# Mutational analysis of a minibinder against UPF0125 protein plu3376

The target is the UPF0125 protein plu3376, or possibly one domain of it. Its binding site spans strands, the adjoining loops and an arginine-rich helix near the C terminus.

Target sequence: MSDINVEVVYALPDRQYLRTVKLAQGSTVEQAIVASGLLTLRNDIDLQKNKLGVYSRPVKLTDILEEGDRVEIYRPLLADPKEMRRKRAERAKNNAQ

Starting binder, a helical minibinder of 94 residues: SKMTKAELFRAILTVAERNAELDPNISPGMLMNVIQQAAEEALEKAPASEEALDALDDFFKEVGGEDYGPENQEGYDKEAMLKKMRELLAEAEQ

Here is the predicted structure of the unmutated complex.
Amino acid sequence: MSDINVEVVYALPDRQYLRTVKLAQGSTVEQAIVASGLLTLRNDIDLQKNKLGVYSRPVKLTDILEEGDRVEIYRPLLADPKEMRRKRAERAKNNAQ
Amino acid sequence: SKMTKAELFRAILTVAERNAELDPNISPGMLMNVIQQAAEEALEKAPASEEALDALDDFFKEVGGEDYGPENQEGYDKEAMLKKMRELLAEAEQ
């Protein structure tokens, strides 16, 4: 029982990528993502930009994983509520020209 | 023409329900991320009415987007998000 099994998930509106990886005990979030192969499969994942979680709890690349953990890779959002409201206000102002 | 509230929420809910069905273990955070992606995708294709945008903003505020904090996490979860979205869609389609 020196190895752990973890999952790595990356979800899009039309597609989910879910990988199970076997890692040594003490492995990090970054090691799981690299081992999953998702970085080679998707060129839109950037570990310096994408936020990460373990079942909705924010994590860092250096955080240690445990048996059964699921690493979540979140897509950067361009239209969060504040941005949508700001863009709507800008659009209304521009339409007044 | 602009998307109505019903059109916007139907597009988003379709994506959200499909993702929750495909992955029953999807976390609230991942589901919220997918919901936000679906909204972004829909709004990129067409503008939405002011009513639709207001309702979407209210939805995100209610289910804990930026207002979702450690002490508020127990009040909302994956099923609550889906239930609220279904309620909003049903109201819009009346």

All structures and binding effects described here come from computation, not measurement. Each design mutates the current lead, initially the starting binder, and is compared with it.

## 1. S27T/Q37R

Binder Ser27, in a loop, packs against target Tyr55 and hydrogen-bonds to target Ser56 and Glu72. Gln37, in binder helix 2, lies against target Pro13 and Arg75 and hydrogen-bonds to Arg75 and the Ala11 backbone. One would expect S27T/Q37R to bind much more weakly than the current lead.

Thr27 retains the serine's contacts. Arg37 loses the hydrogen bonds to Ala11 and Arg75 and puts a positive charge beside the latter, making it the likelier cause.

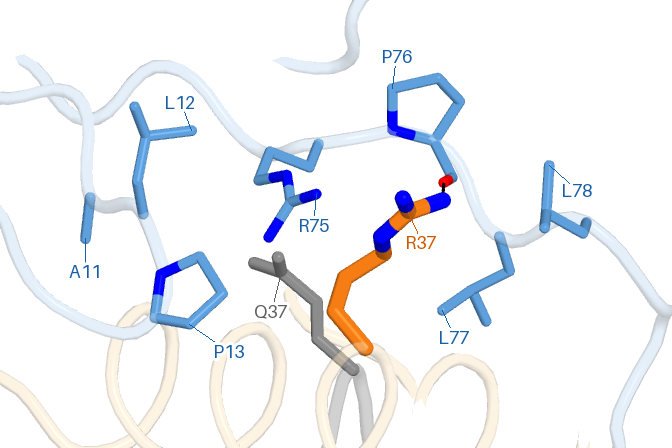
Q37R near target Ala11, Pro13 and Arg75, with the old side chain gray, the new one orange and target residues blue. Only one of the repeated predictions is pictured each time, with dashes for its possible hydrogen bonds; the text follows the consensus of the predictions, so the two can differ.

## 2. L56R

Leu56, in binder helix 3, rests against target Met84. The L56R variant's predicted grip on the target is tighter than before, and it becomes the current lead.

Arg56 still touches Met84, while binder Glu71 and Glu74 gain contact with target Lys51 and Arg57. The local contacts do not explain the gain, which may reflect a shift in pose.

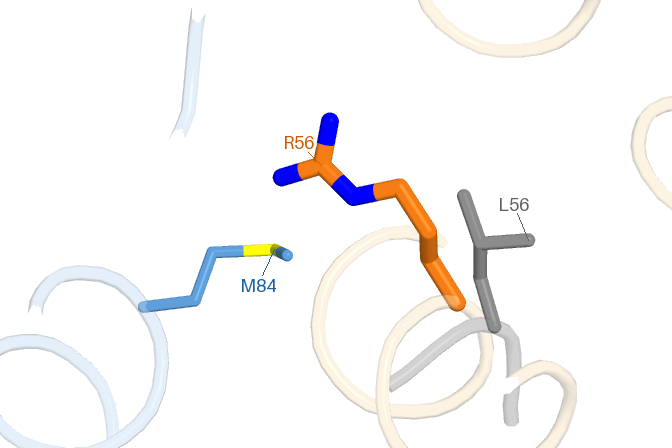
L56R beside target Met84, with the old binder superimposed on the new pose.

## 3. E40D/D57T

Glu40, in binder helix 2, packs against target Leu78 and hydrogen-bonds to its backbone. Asp57, in helix 3, forms a salt bridge with target Arg88. This variant is predicted to bind on par with the current lead, which is retained.

Asp40 preserves both interactions. Thr57 loses the bridge, but binder Asp54 gains one with target Arg85, possibly compensating.

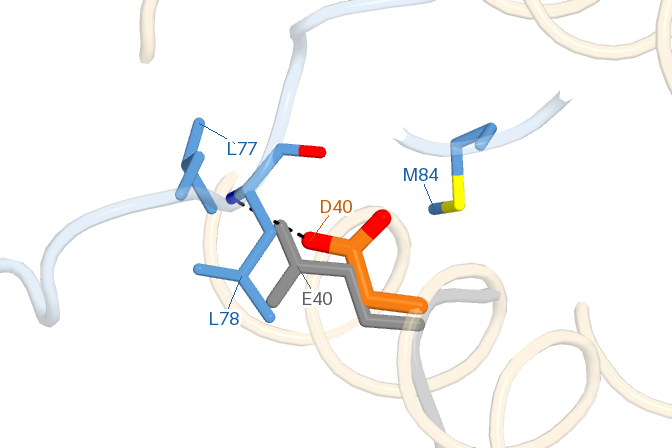
E40D near target Leu77 and Leu78, with the old binder superimposed on the new pose.

## 4. S27G/D58E

Binder Ser27 contacts target Tyr55 and Glu72, while Asp58 in helix 3 pairs with target Arg88. S27G/D58E is expected to leave affinity essentially intact.

Gly27 only grazes the target and Glu58 makes no lasting contact. Neither original side chain appears essential.

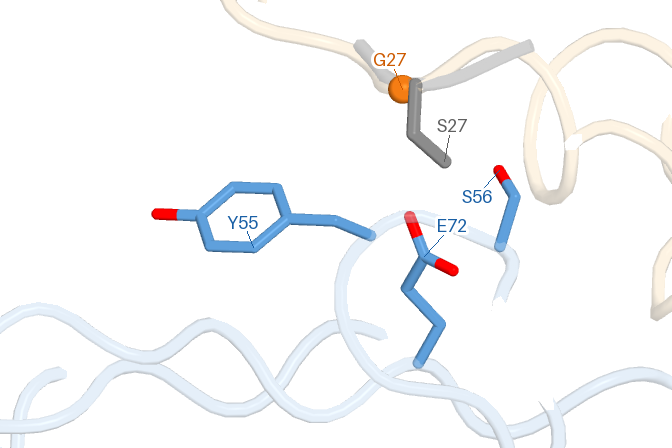
S27G near target Tyr55, Ser56 and Glu72.

## 5. E40V/D54R

Binder Glu40 engages target Leu78. Asp54, in helix 3, lies against target Arg88 and forms a salt bridge with target Arg91. Judged against the current lead, E40V/D54R confers no real change in predicted binding.

Neither new residue keeps a stable contact. Tolerance of even a charge reversal suggests that Asp54 contributes little, as is common for exposed salt bridges.

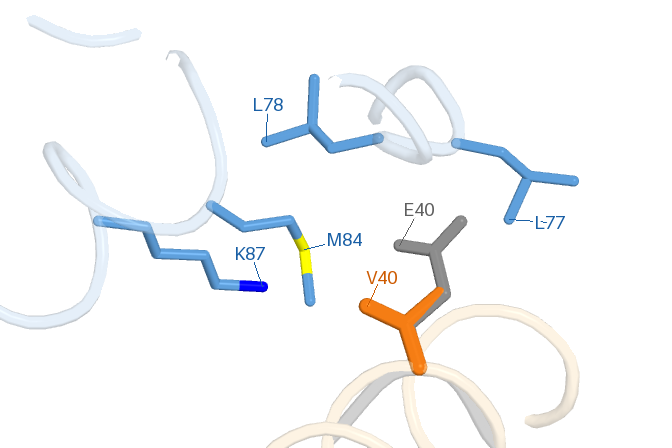
E40V near target Leu77 and Leu78, with the old binder superimposed on the new pose.

## 6. K61E/Q73M

Lys61, in binder helix 3, sits near the like charges of target Arg85 and Arg88. Binder Gln73, in a loop, brushes target Ser56. In terms of modelled binding, the variant is about unchanged.

Glu61 bridges to Arg85, and Met73 remains marginal. The better charge match brings no evident benefit, perhaps because water screens these side chains.

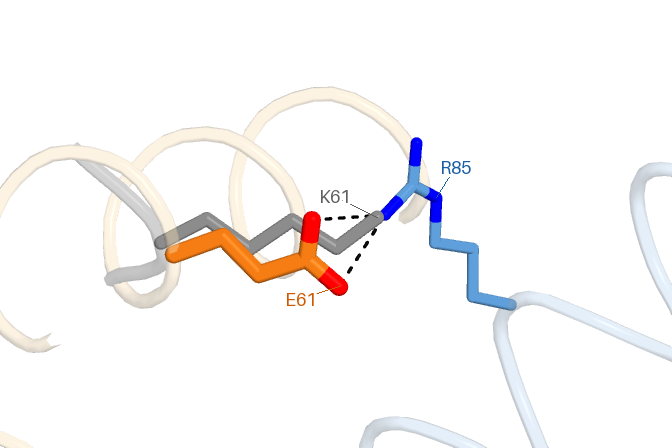
K61E beside target Arg85.

## 7. D54E

Binder Asp54 contacts target Arg88 and Arg91. One would expect D54E to bind about as tightly as the current lead.

The longer acid holds neither arginine steadily, which supports the view that these contacts are dispensable.

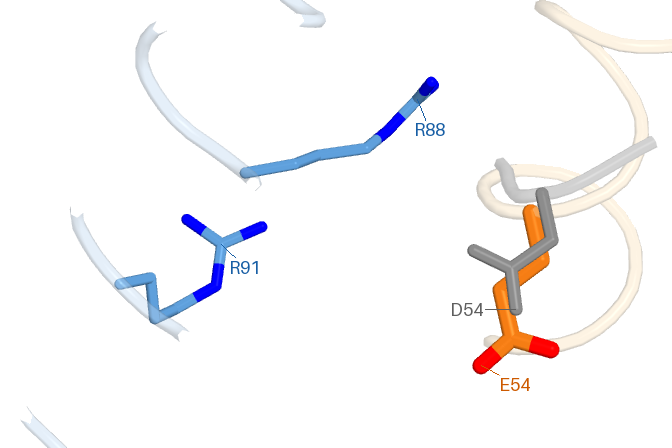
D54E near target Arg88 and Arg91.

## 8. E40F

Binder Glu40 touches target Leu78 and hydrogen-bonds to its backbone. The computed grip of E40F is no tighter or looser than before.

Phe40 keeps the packing without the hydrogen bond, and binder Pro70 gains contact with target Leu77. With Asp, Val and Phe all accepted, position 40 appears permissive.

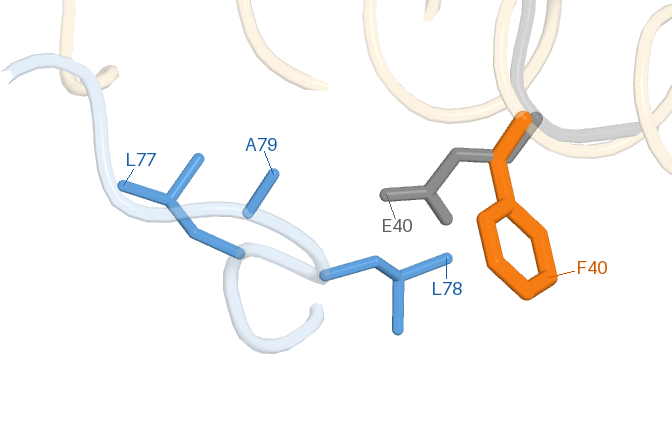
E40F near target Leu77, Leu78 and Ala79.

## 9. Q36N/Y68K

Gln36, in binder helix 2, packs against target Leu77. Tyr68, in the loop following helix 3, covers target Pro81 and Met84. This variant is predicted to bind more weakly than the current lead.

Asn36 still reaches Leu77, but Lys68 disengages, and binder Pro70 and Glu71 lose contacts with target Tyr74 and Lys51. The aromatic ring may anchor this loop on a nonpolar patch, although Q36N could also contribute.

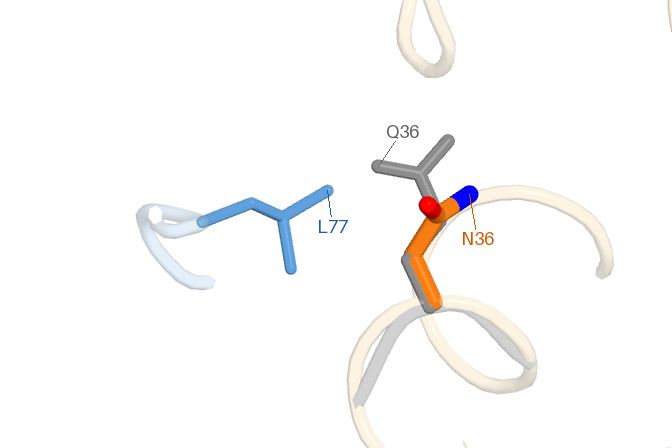
Q36N beside target Leu77, with the old binder superimposed on the new pose.

## 10. E50Y/D58Y

In binder helix 3, Glu50 lightly touches target Arg91 and Asn95, and Asp58 pairs with target Arg88. E50Y/D58Y is expected to preserve affinity.

Tyr50 lies against Arg91, while Tyr58 makes no stable contact. Binder Asp54 picks up a bridge to Arg88, suggesting that these acids can stand in for one another.

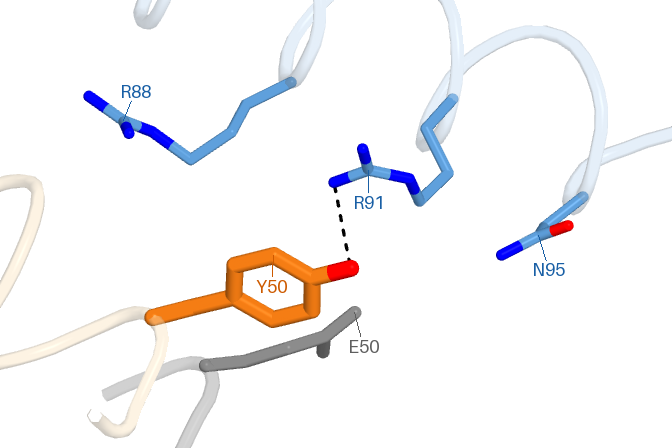
E50Y near target Arg88, Arg91 and Asn95.

## 11. Q36E/P70D

Binder Gln36 rests on target Leu77, and Pro70, in the binder loop, on target Tyr74. Relative to the current lead, Q36E/P70D confers diminished predicted binding.

Glu36 maintains its contact, whereas Asp70 has none that persists. Losing proline's rigidity and its packing on an aromatic ring is a plausible cause, but a new charge beside Leu77 may also be unfavorable.

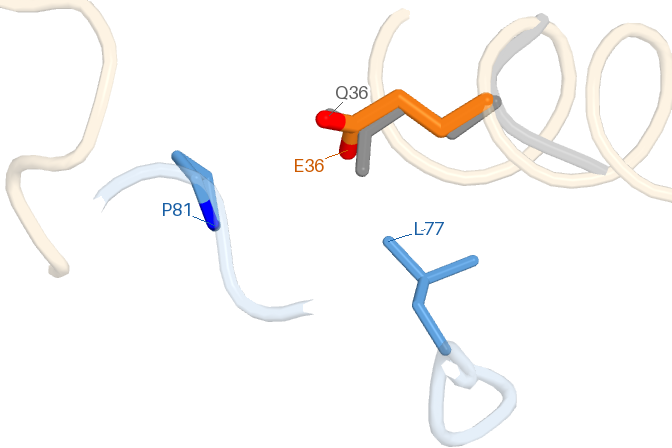
Q36E near target Leu77 and Pro81.

## 12. V34N/D54N

Val34, in binder helix 2, packs against target Ala11, and binder Asp54 contacts target Arg88 and Arg91. Modelled binding of this variant is severely impaired.

Asn34 touches target Pro13 instead of Ala11, and binder Asn19 loses its hydrogen bonds to target Gln16. Asn54 still contacts both arginines. Since position 54 accepts Arg and Glu, the probable cause is the polar amide at the nonpolar Val34 site.

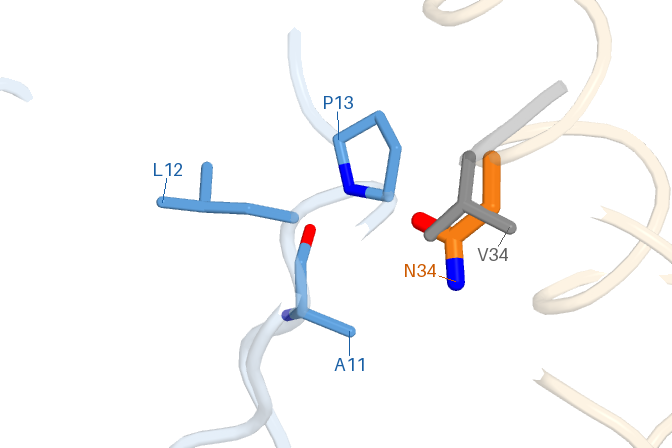
V34N near target Ala11, Leu12 and Pro13.

## 13. M30R/D57W

Met30, in binder helix 2, nestles among target Val9, Ala11, Glu72 and Tyr74. Binder Asp57 pairs with target Arg88. One would expect M30R/D57W to bind far more weakly than the current lead.

The variant cannot be placed reliably on the target, so its contacts are unknown. Burying a charge in Met30's largely hydrophobic site is the likely problem. Position 57 tolerated Thr, though bulky Trp may behave differently.

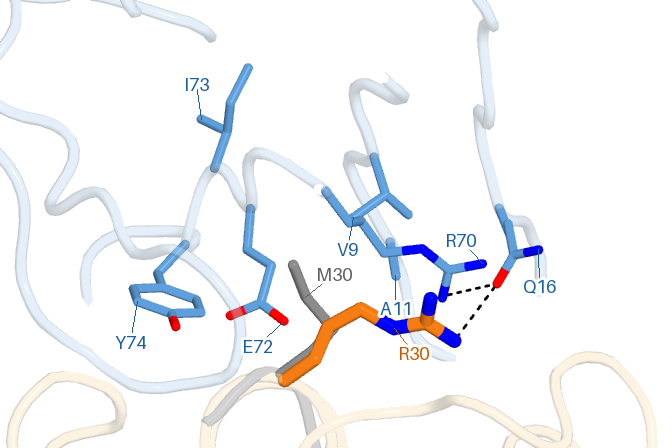
M30R near target Val9, Ala11, Glu72 and Tyr74.

## 14. G29A/G69L

Gly29, in binder helix 2, makes a backbone hydrogen bond to target Ser56. Binder Gly69, in the loop, has no stable target contact. The variant's predicted grip is tighter than before, and it becomes the current lead.

Ala29 keeps the hydrogen bond and adds packing against target Ser56 and Tyr74, while Leu69 reaches target Asp80 and Pro81. Both mutations plausibly fill empty space and reduce backbone flexibility, but their contributions cannot be separated.

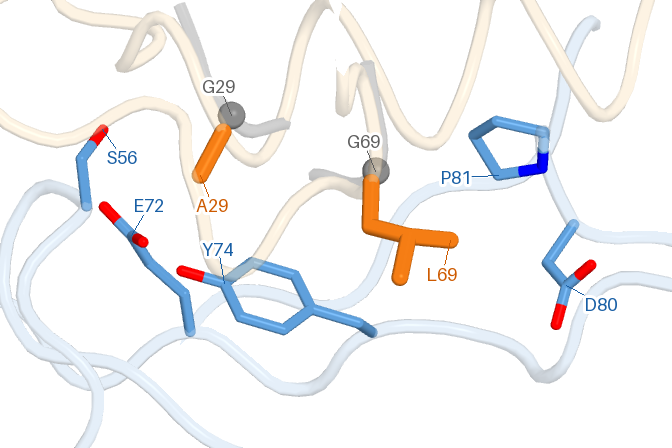
G29A and G69L near target Ser56, Tyr74, Asp80 and Pro81.

## 15. V34F

Binder Val34 sits against target Ala11. V34F is predicted to show much weaker binding than the current lead.

Phe34 touches target Ala11, Leu12, Pro13 and Gln16, but binder Asn19 loses its packing and backbone hydrogen bond with Gln16. The ring probably crowds the site. Taken with the Asn variant, this suggests that position 34 needs a side chain both compact and nonpolar.

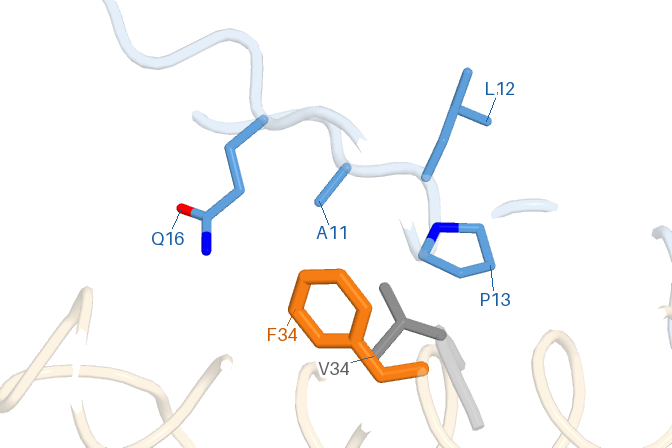
V34F near target Ala11, Leu12, Pro13 and Gln16.

## 16. D23N/E71H

Two binder loop acids are mutated: Asp23 forms a salt bridge with target Arg70, and Glu71 with target Lys51. D23N/E71H is expected to lower affinity.

Asn23 keeps only a hydrogen bond to Arg70, and His71 touches target Pro58 instead of Lys51. Either lost charge pair could account for the decline.

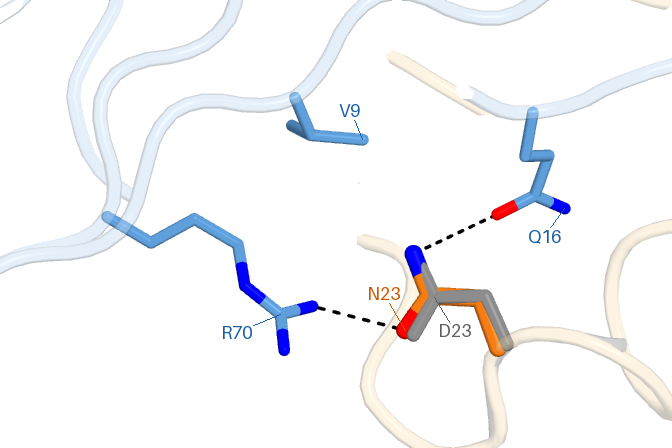
D23N near target Val9, Gln16 and Arg70.

## 17. F9H/N19F

In binder helix 1, Phe9 has no lasting target contact, while Asn19 hydrogen-bonds to target Gln16 and the Pro13 backbone. Judged against the current lead, F9H/N19F confers improved predicted binding, and it is carried forward.

Phe19 packs across target Ala11, Pro13 and Gln16, and binder Asp23 gains a hydrogen bond to Gln16. His9 stays out of the interface. Nonpolar burial by Phe19 probably outweighs the lost hydrogen bonds, although an indirect effect of His9 is possible.

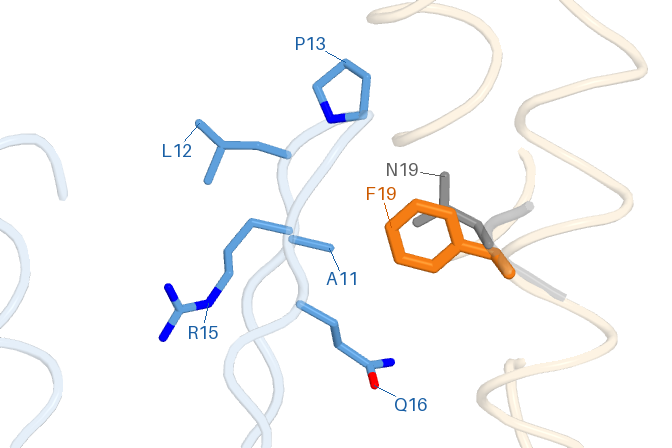
N19F near target Ala11, Pro13 and Gln16.

## 18. D23N/E50R

Binder Asp23 now contacts target Gln16 as well as bridging to target Arg70, and binder Glu50 pairs with target Arg91. In modelled binding, this variant is strongly impaired and is not retained.

Asn23 holds Gln16 but loses Arg70, while Arg50 brings a like charge close to Arg91. Both designs containing D23N decline, which implicates the Arg70 bridge. Repulsion may add to the loss, since uncharged Tyr was tolerated at position 50.

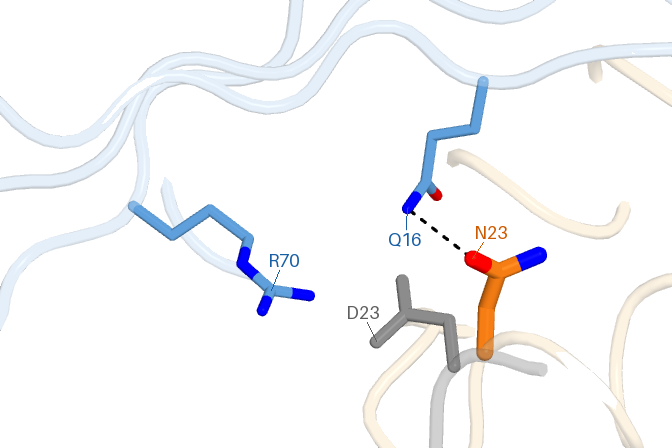
D23N near target Gln16 and Arg70.

## The resulting binder

The best design overall is design 17, which carries F9H/N19F/G29A/L56R/G69L. It is predicted to bind far better than the starting binder, with a confidently modelled interface.

Final sequence: SKMTKAELHRAILTVAERFAELDPNISPAMLMNVIQQAAEEALEKAPASEEALDARDDFFKEVGGEDYLPENQEGYDKEAMLKKMRELLAEAEQ

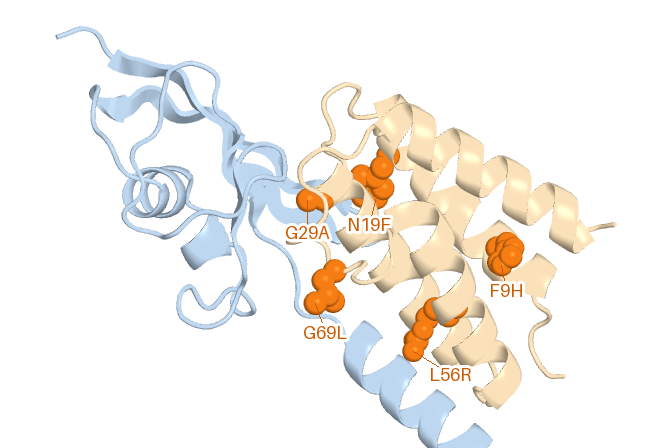
The final complex, with the target pale blue, the binder pale orange and side chains that differ from the start shown as orange spheres.

## What the target wants from a binder

The predictions favor close, mostly nonpolar packing over target Val9, Ala11, Pro13 and Tyr74. On the binder, this means hydrophobic Met at position 30, compact Val at 34, Phe at 19 and Ala at 29, with neutral, hydrogen-bonding Gln at 37 beside target Arg75. They also favor binder Tyr68, Leu69 and Pro70 against target Pro81, Tyr74 and Leu77, with Gln36 retained. An acid is preferred at binder position 23, facing target Arg70, and possibly at 71, facing target Lys51. Most of these preferences are inferred from paired mutations. Binder Arg56 is favored on its own, though without a clear contact-based explanation.

Binder positions 27, 40, 54 and 58 appear permissive, and the added salt bridge to target Arg85 brings no predicted gain. The predictions argue against a charge at binder position 30, a polar or bulky residue at 34, charged replacements for the rings at 68 and 70, neutralizing Asp23, and arginine at 37 or 50, where it faces the target's own arginines.